Minibinder variants against formamidopyrimidine-DNA glycosylase

The target is formamidopyrimidine-DNA glycosylase from Lactobacillus gasseri.

Target sequence: PEMPEVETVRRTLTPLVKGKTIAKINIWYPKIIVNDPAEFVKKLTNKRILKIDRYGKYLLFRFNDDLTMVSHLRMEGKYHLVSPDTPKGKHEHVEFIFTDGTALRYDDVRKFGRMHLVETGTERKTTGIRHLGPEPNTAEFNLKYFVDALSQKKKNIKNTLLDQTIVCGLGNIYVDEVLWKSKIHPLSSAKAIPADKVKNLYQNINHTIAIATKERGTTVHTYLDANGEIGGYQKMLQVYGHAGEECSSCGTILEKIKVNGRGTTFCPHCQVLYK

Starting binder: MSLREVLEEVARENPRLEFVALERFRDKRSGEYFGYFIVTLEDGKKVNLVVHVNVRRSRLVMFGPDGLVLTEEELRRIPKELREAIEEYLRENR

Predicted structure:
Amino acid sequence: PEMPEVETVRRTLTPLVKGKTIAKINIWYPKIIVNDPAEFVKKLTNKRILKIDRYGKYLLFRFNDDLTMVSHLRMEGKYHLVSPDTPKGKHEHVEFIFTDGTALRYDDVRKFGRMHLVETGTERKTTGIRHLGPEPNTAEFNLKYFVDALSQKKKNIKNTLLDQTIVCGLGNIYVDEVLWKSKIHPLSSAKAIPADKVKNLYQNINHTIAIATKERGTTVHTYLDANGEIGGYQKMLQVYGHAGEECSSCGTILEKIKVNGRGTTFCPHCQVLYK
Amino acid sequence: MSLREVLEEVARENPRLEFVALERFRDKRSGEYFGYFIVTLEDGKKVNLVVHVNVRRSRLVMFGPDGLVLTEEELRRIPKELREAIEEYLRENR
């Protein structure tokens, strides 16, 4: 999940759990919990979910008594509502049983997701959120900021955009897509990109994230929202997952390379290398 | 006139609209398009707007940068000429 998918999970999960009070917590794989698991259970039992917020790729479950659970899904984390009588699935790791007789389960094939309980208001000091740059489509992510941020970066533009301290919420899918839209080769030195191309990239980041969020994100592999439904943006993908197919703009065969260990799809004709 | 040409023309004729981009599904047969605009409101503030046009279903949805469909109050702040131009295009291209 990248930012559009995490926001879609927030939107679909909120009506399923808002206002519910935790009666019991089952922790089947304790490494999901950053805190001491016993303290996590003790603090959250009898707490009510007030709302779910998001920053970047982080979900923030807000509870009464100034508690917040910061949840990162990583690659394959999912939430879904069940009856607690439902047999435990192989990849279900944490269960929140509510006083109304429903249960929220977290499943994660890779077990990379984490839950971190903190005091509300401290998450930017005490969790991974403290290092995040601005989100697309916010006042803090403005063109002047973005130009300045890139002007000092020697590393390639793909890794620069994946750096959550520069702009948060983009991952492998949306970085490849915005670079194609902007006609910038992924190995371009970030500081070498001309100012007019940086403006174009800035606009493409904003509008790609807005559209992807409206379309409930991209499902290529396993992403599902809290209702178990796939995203809608995969039909708009122009390069990601299309290596060996024709570029929709020029007909050149799309290529795939590794950029710092990540599969990267691009059009060798359309996307210009700046160095 | 294509949808792109309609959007370009309505933006040229209205100083409160800046047309930035038109995207489509990779499959051109879908008939679905996303147009991206910067809108100058009456107080001079600029906001981002996306229009989702489905030609085959004759549907137009306007949404903001957060991916949420605009309320009626928010729609009243958008130059009406944009919606009118798109709706005319949809009627002519059923």
């Amino acid at each position: 999940p990248e930012m559009p998918e995490v926001e879609t999970v927030r939107r679909t999960l909120t009506p399923l759990v808002k206002g519910k009070t935790i009666a019991k917590i089952n922790i089947w794989y304790p490494k999901i919990i950053v805190n001491d698991p016993a303290e996590f259970v003790k603090k959250l039992t009898n707490k009510r979910i007030l709302k779910i917020d998001r920053y970047g790729k982080y979900l923030l479950f807000r509870f009464n008594d100034d508690l917040t659970m910061v949840s990162h899904l990583r690659m394959e984390g999912k939430y879904h509502l069940v009856s607690p009588d439902t047999p435990k699935g192989k990849h279900e790791h944490v269960e929140f049983i509510f006083t109304d007789g429903t249960a929220l389960r977290y499943d994660d094939v890779r077990k990379f997701g984490r839950m971190h309980l903190v005091e509300t208001g401290t998450e930017r000091k005490t969790t991974g959120i403290r290092h995040l740059g601005p989100e697309p489509n916010t006042a803090e992510f403005n063109l002047k900021y973005f130009v300045d941020a890139l002007s000092q970066k020697k590393k390639n533009i793909k890794n620069t955009l994946l750096d959550q301290t520069i702009v948060c919420g983009l991952g492998n899918i949306y970085v490849d897509e915005v670079l194609w839209k902007s006609k910038i080769h992924p190995l371009s030195s970030a500081k070498a990109i001309p100012a007019d191309k940086v403006k174009n990239l800035y606009q493409n980041i904003n509008h790609t994230i807005a559209i992807a969020t409206k379309e409930r994100g991209t499902t290529v592999h396993t992403y599902l929202d809290a209702n178990g439904e796939i995203g809608g943006y995969q039909k708009m993908l122009q390069v990601y997952g299309h290596a060996g197919e024709e570029c929709s703009s020029c007909g050149t065969i799309l290529e795939k390379i590794k950029v710092n260990g990540r599969g990267t799809t691009f059009c060798p004709h359309c996307q210009v290398l700046y160095k | 006139m294509s949808l792109r040409e309609v959007l370009e023309e309505v933006a040229r004729e209205n100083p409160r609209l800046e047309f930035v981009a038109l995207e489509r599904f990779r499959d051109k047969r879908s008939g679905e398009y996303f147009g991206y605009f910067i809108v100058t409101l009456e107080d001079g503030k600029k906001v981002n707007l996306v229009v989702h046009v489905n030609v085959r279903r004759s549907r137009l949805v306007m949404f903001g940068p957060d991916g949420l469909v605009l309320t009626e109050e928010e729609l009243r702040r958008i130059p009406k000429e944009l919606r009118e131009a798109i709706e005319e295009y949809l009627r002519e291209n059923r």

All structures and outcomes here are computed predictions, not measurements, and real binding may differ.

1. What does methionine in place of the binder's loop residue Asp66 do? Result: Predicted binding is reduced, and the starting binder remains the working design. The backbone of Asp66 hydrogen-bonds to target Arg11, whereas the variant cannot be placed reliably. A negative charge may suit this spot near an arginine better than a hydrophobic side chain.

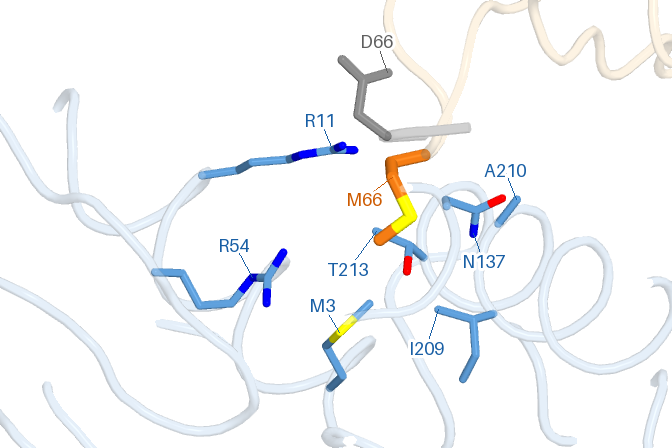
Methionine in place of Asp66 near target Arg11 and Thr213, with the old side chain gray, the new one orange and target residues blue. Dashes in these pictures mark polar contacts in a single prediction; the text counts only contacts that most of the models share.

2. What about glutamine in place of Gly67, in the same binder loop? Result: Predicted affinity falls sharply, so glycine stays. Gly67 only grazes target Arg11, Ala210, Thr213 and Lys214, and with glutamine the binding arrangement becomes uncertain. The loop may need glycine's small size or unusual backbone angles.

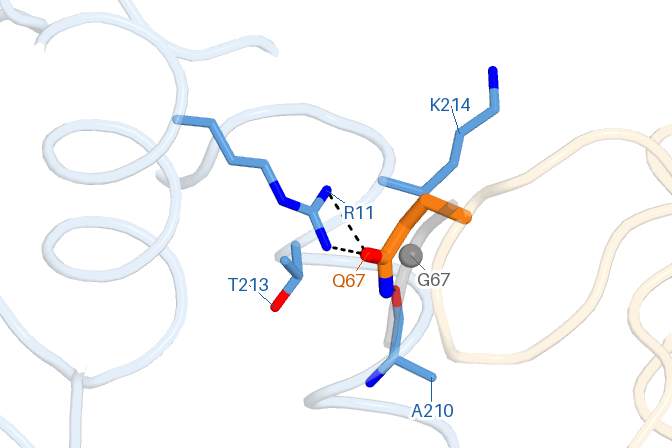
Glutamine in place of Gly67, with target Arg11, Ala210, Thr213 and Lys214.

3. How does isoleucine in place of Phe34, on the binder's second strand, fare? Result: Predicted binding is greatly reduced, and the mutation is dropped. Phe34 rests against target Ile211, Glu215 and Met236; the variant has no dependable pose. Isoleucine is also hydrophobic, but its smaller, branched shape probably cannot cover this patch.

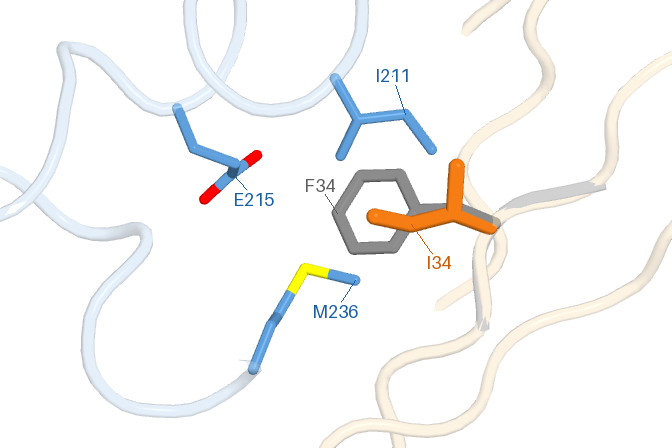
Isoleucine in place of Phe34, overlaid on the earlier pose beside target Ile211, Glu215 and Met236.

4. What happens with glutamate in place of the binder's Gly67? Result: Predicted affinity falls steeply, and glycine is kept. Its light contacts give way to an uncertain pose, even though target Arg11 and Lys214 offer opposite charges nearby. Since glutamine fares similarly, size or loop geometry probably matters more than charge.

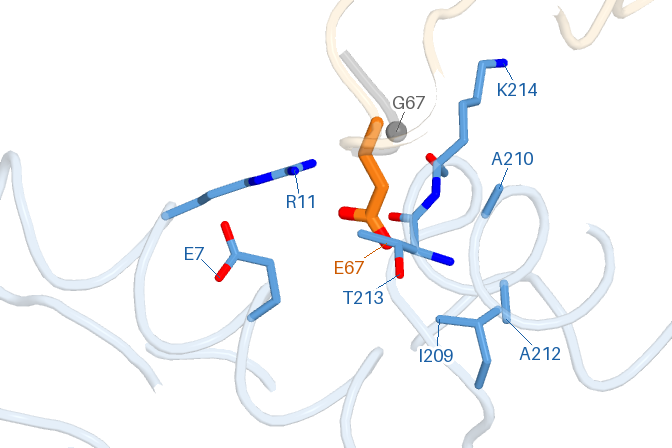
Glutamate in place of Gly67, overlaid on the earlier pose near target Arg11 and Lys214.

5. What does serine in place of Tyr36, on the binder's second strand, do? Result: Predicted binding is improved, and this becomes the working design. Both side chains lie against target His207, but new contacts appear elsewhere. Binder Glu18 forms a salt bridge with target Lys199, binder Glu23 meets target Met236, and binder Asn48 hydrogen-bonds to target Asn137. Removing the bulky ring may let the sheet settle more closely.

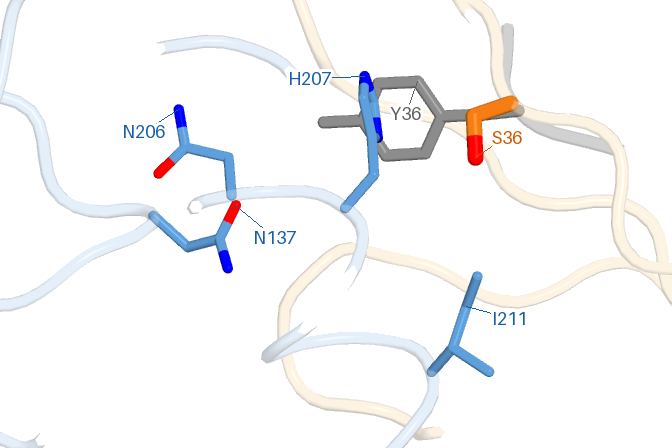
Serine in place of Tyr36, with target Asn137, Asn206, His207 and Ile211.

6. What about glutamine in place of Phe37, next along that strand? Result: Predicted binding is much reduced, so Phe37 stays. It has no consistent target contact, yet the variant cannot be positioned with confidence. Contacts do not explain this; the ring may support the binder's own fold.

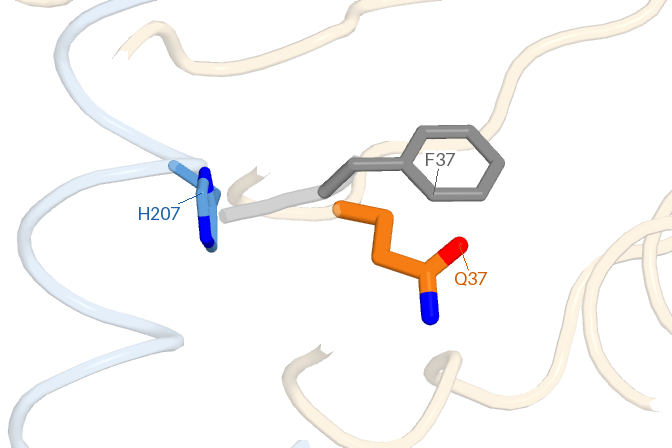
Glutamine in place of Phe37, overlaid on the earlier pose with target His207.

7. How does glutamate in place of Val61, on the binder's fourth strand, fare? Result: Predicted affinity rises, and Glu61 joins Ser36 in the working design. Valine makes no lasting contact with the target, while the longer, negatively charged glutamate forms a salt bridge with target Lys214. That pairing probably accounts for the gain.

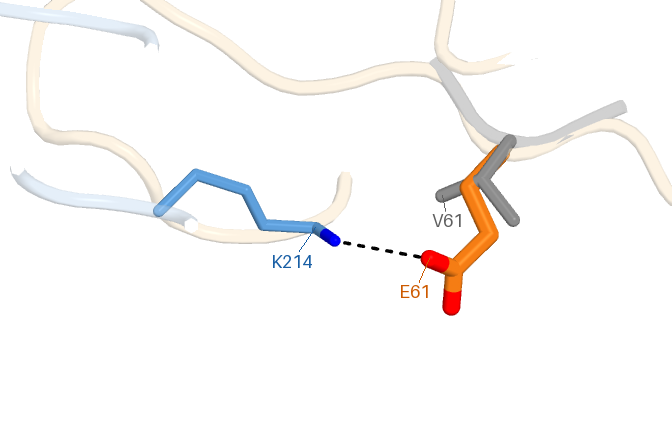
Glutamate in place of Val61, with target Lys214.

8. What follows from tyrosine in place of the binder's Glu61? Result: There is a large fall in predicted affinity, and glutamate is retained. The salt bridge to target Lys214 disappears, and tyrosine finds no stable partner. As with valine, an uncharged side chain seems a poorer match for the lysine.

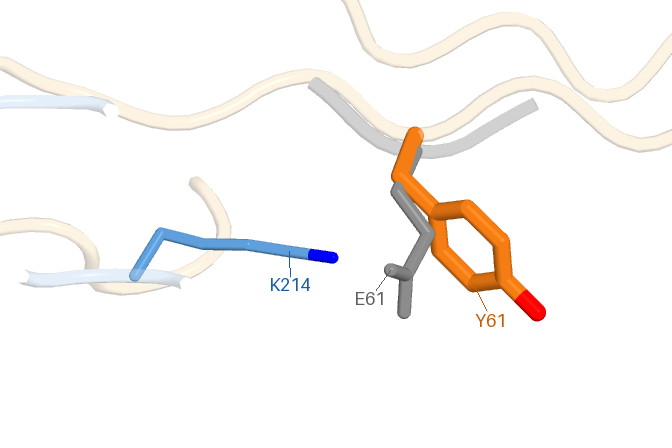
Tyrosine in place of Glu61, with target Lys214.

9. What does tyrosine in place of the binder's loop residue Pro65 do? Result: Predicted binding is strongly reduced, so proline stays. Proline touches target Asn137, and tyrosine reaches Asn206 and Ala210 as well. However, binder Glu61, Phe63 and Leu68 lose their respective contacts with target Lys214, Ile211 and Arg11. Proline's rigidity may keep those neighbors aligned.

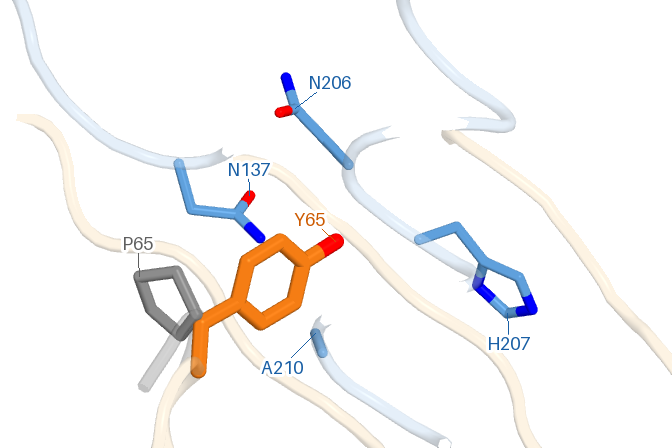
Tyrosine in place of Pro65, with target Asn137, Asn206, His207 and Ala210.

10. What about asparagine in place of Arg26, in another binder loop? Result: Predicted affinity falls a long way, and this step is set aside. Arginine forms a salt bridge with target Glu245, lies against His242 and hydrogen-bonds to the backbone of Gln238 and Glu246. Asparagine keeps the backbone pairing with target Lys235, but its contacts stay within Lys235 to Gln238. Binder Phe34 gains target Lys214, while binder Arg24 and Phe63 lose target Gln238 and Ile211, respectively. Arginine's reach and charge appear hard to replace.

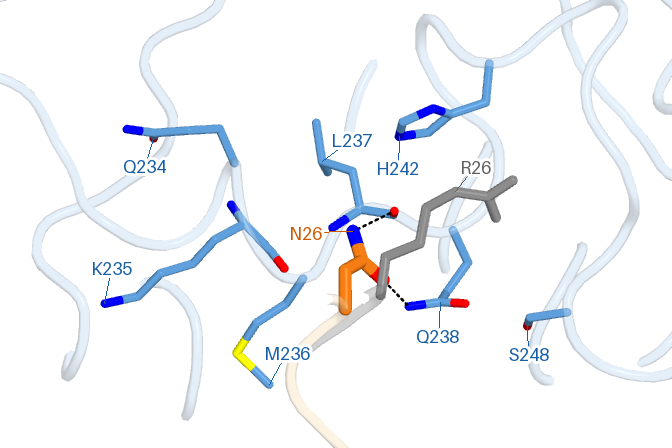
Asparagine in place of Arg26, with target Lys235, Met236, Leu237, Gln238 and His242.

11. How does arginine in place of Phe63, on the binder's fourth strand, fare? Result: Predicted binding is severely reduced, and phenylalanine remains. Its ring sits against target Ile211 and Lys214, whereas the variant yields no convincing complex. A positive charge is probably unwelcome beside a hydrophobic residue and a lysine.

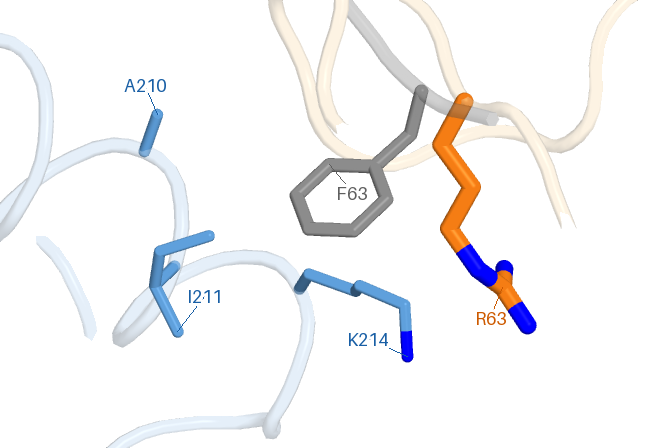
Arginine in place of Phe63, with target Ala210, Ile211 and Lys214.

12. What happens with alanine in place of the binder's loop residue Phe25? Result: Predicted affinity rises, and Ala25 enters the working design. Phenylalanine presses against target Lys235 and Met236, while alanine only brushes these and Gln238. Binder Glu32 now lies against target Lys235 and forms a salt bridge with it, suggesting that the ring obstructs a more useful contact.

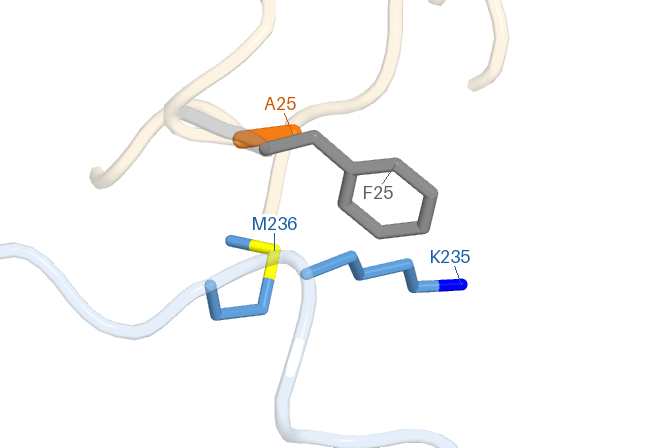
Alanine in place of Phe25, with target Lys235 and Met236.

13. What does tyrosine in place of the binder's loop residue Leu68 do? Result: Predicted binding is essentially unchanged, so leucine stays. Both residues lean on target Arg11, and tyrosine adds a hydrogen bond to it. That bond may do little more than replace bonds to water.

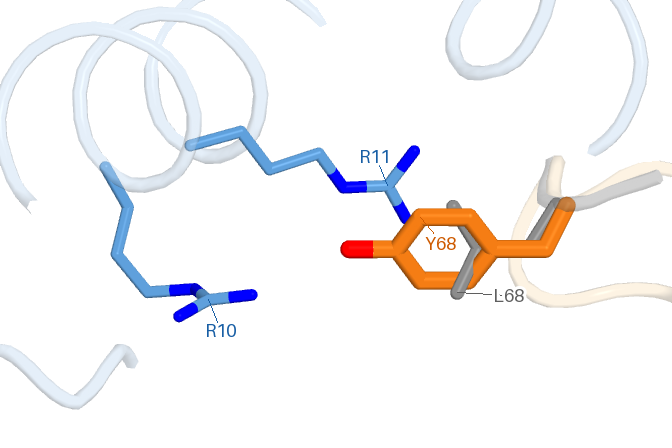
Tyrosine in place of Leu68, with target Arg10 and Arg11.

14. What about phenylalanine in place of His52, on the binder's third strand? Result: Predicted affinity falls, and histidine is kept. His52 hydrogen-bonds to target Lys214, but phenylalanine makes no persistent target contact, and binder Phe63 loses target Ile211. The position seems to need a polar atom that can accept a hydrogen bond.

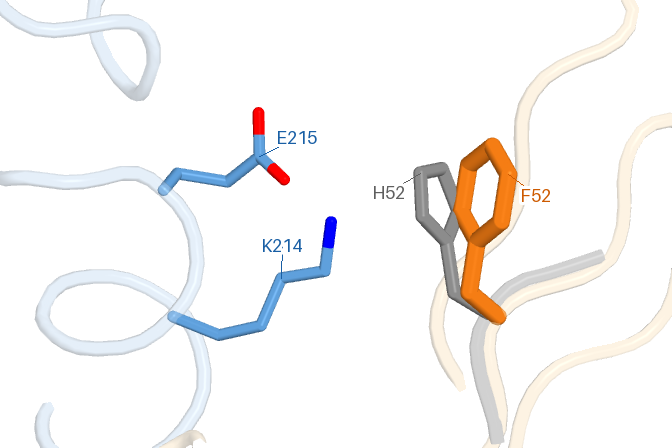
Phenylalanine in place of His52, with target Lys214 and Glu215.

15. How does leucine in place of Glu32, on the binder's second strand, fare? Result: Predicted binding is greatly reduced, so Glu32 stays. Leucine still touches target Lys235 but cannot form the salt bridge, and binder His52 loses its hydrogen bond to target Lys214. Packing alone appears to be a poor substitute for the charge pair.

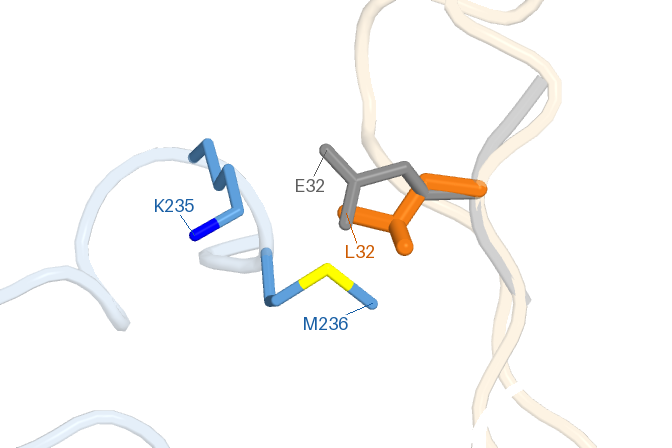
Leucine in place of Glu32, with target Lys235 and Met236.

16. What happens with asparagine in place of the binder's Asp66? Result: Predicted affinity falls, and aspartate remains. Asparagine preserves the backbone hydrogen bond to target Arg11 and adds contact with Thr213, but binder Phe63 and Leu68 lose target Ile211 and Arg11, respectively. Both asparagine and methionine remove a negative charge that may help position this loop.

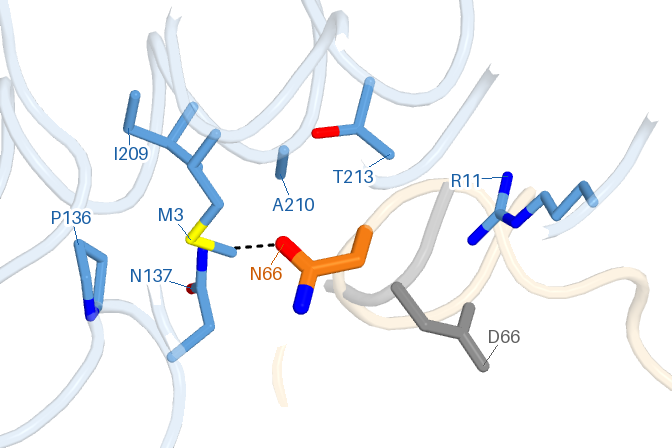
Asparagine in place of Asp66, with target Arg11, Asn137 and Thr213.

The best design overall comes from step 12 and carries Ala25, Ser36 and Glu61. Its predicted binding is greatly improved over the start, and its interface is modelled with confidence.

Final binder: MSLREVLEEVARENPRLEFVALERARDKRSGEYFGSFIVTLEDGKKVNLVVHVNVRRSRLEMFGPDGLVLTEEELRRIPKELREAIEEYLRENR

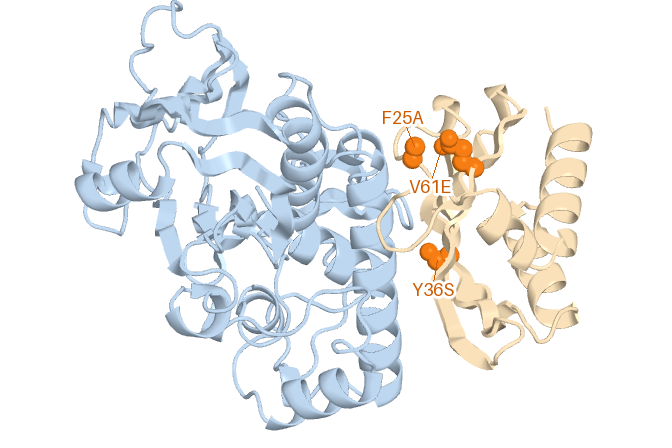
The whole final complex, with the target pale blue, the binder pale orange and side chains that differ from the start as orange spheres.

What does this target want from a binder? The predictions favor hydrophobic cover over target Ile211, supplied by the binder's aromatic Phe34 and Phe63 alongside Val50. Around it they favor complementary polar groups: acidic binder residues at 32 and 61 for target Lys235 and Lys214, a hydrogen-bonding residue at binder position 52, and the long, positive binder Arg26 for target Glu245. Binder Glu23 also pairs with target Lys181, though no step tests it.

Within the binder, the predictions prefer small side chains at 25 and 36, an intact Pro65, Asp66 and Gly67 loop, and phenylalanine at 37, while position 68 accepts leucine or tyrosine. They disfavor removing the charge pairs, putting a positive charge at 63, and adding local contacts at the expense of those the neighboring residues already make.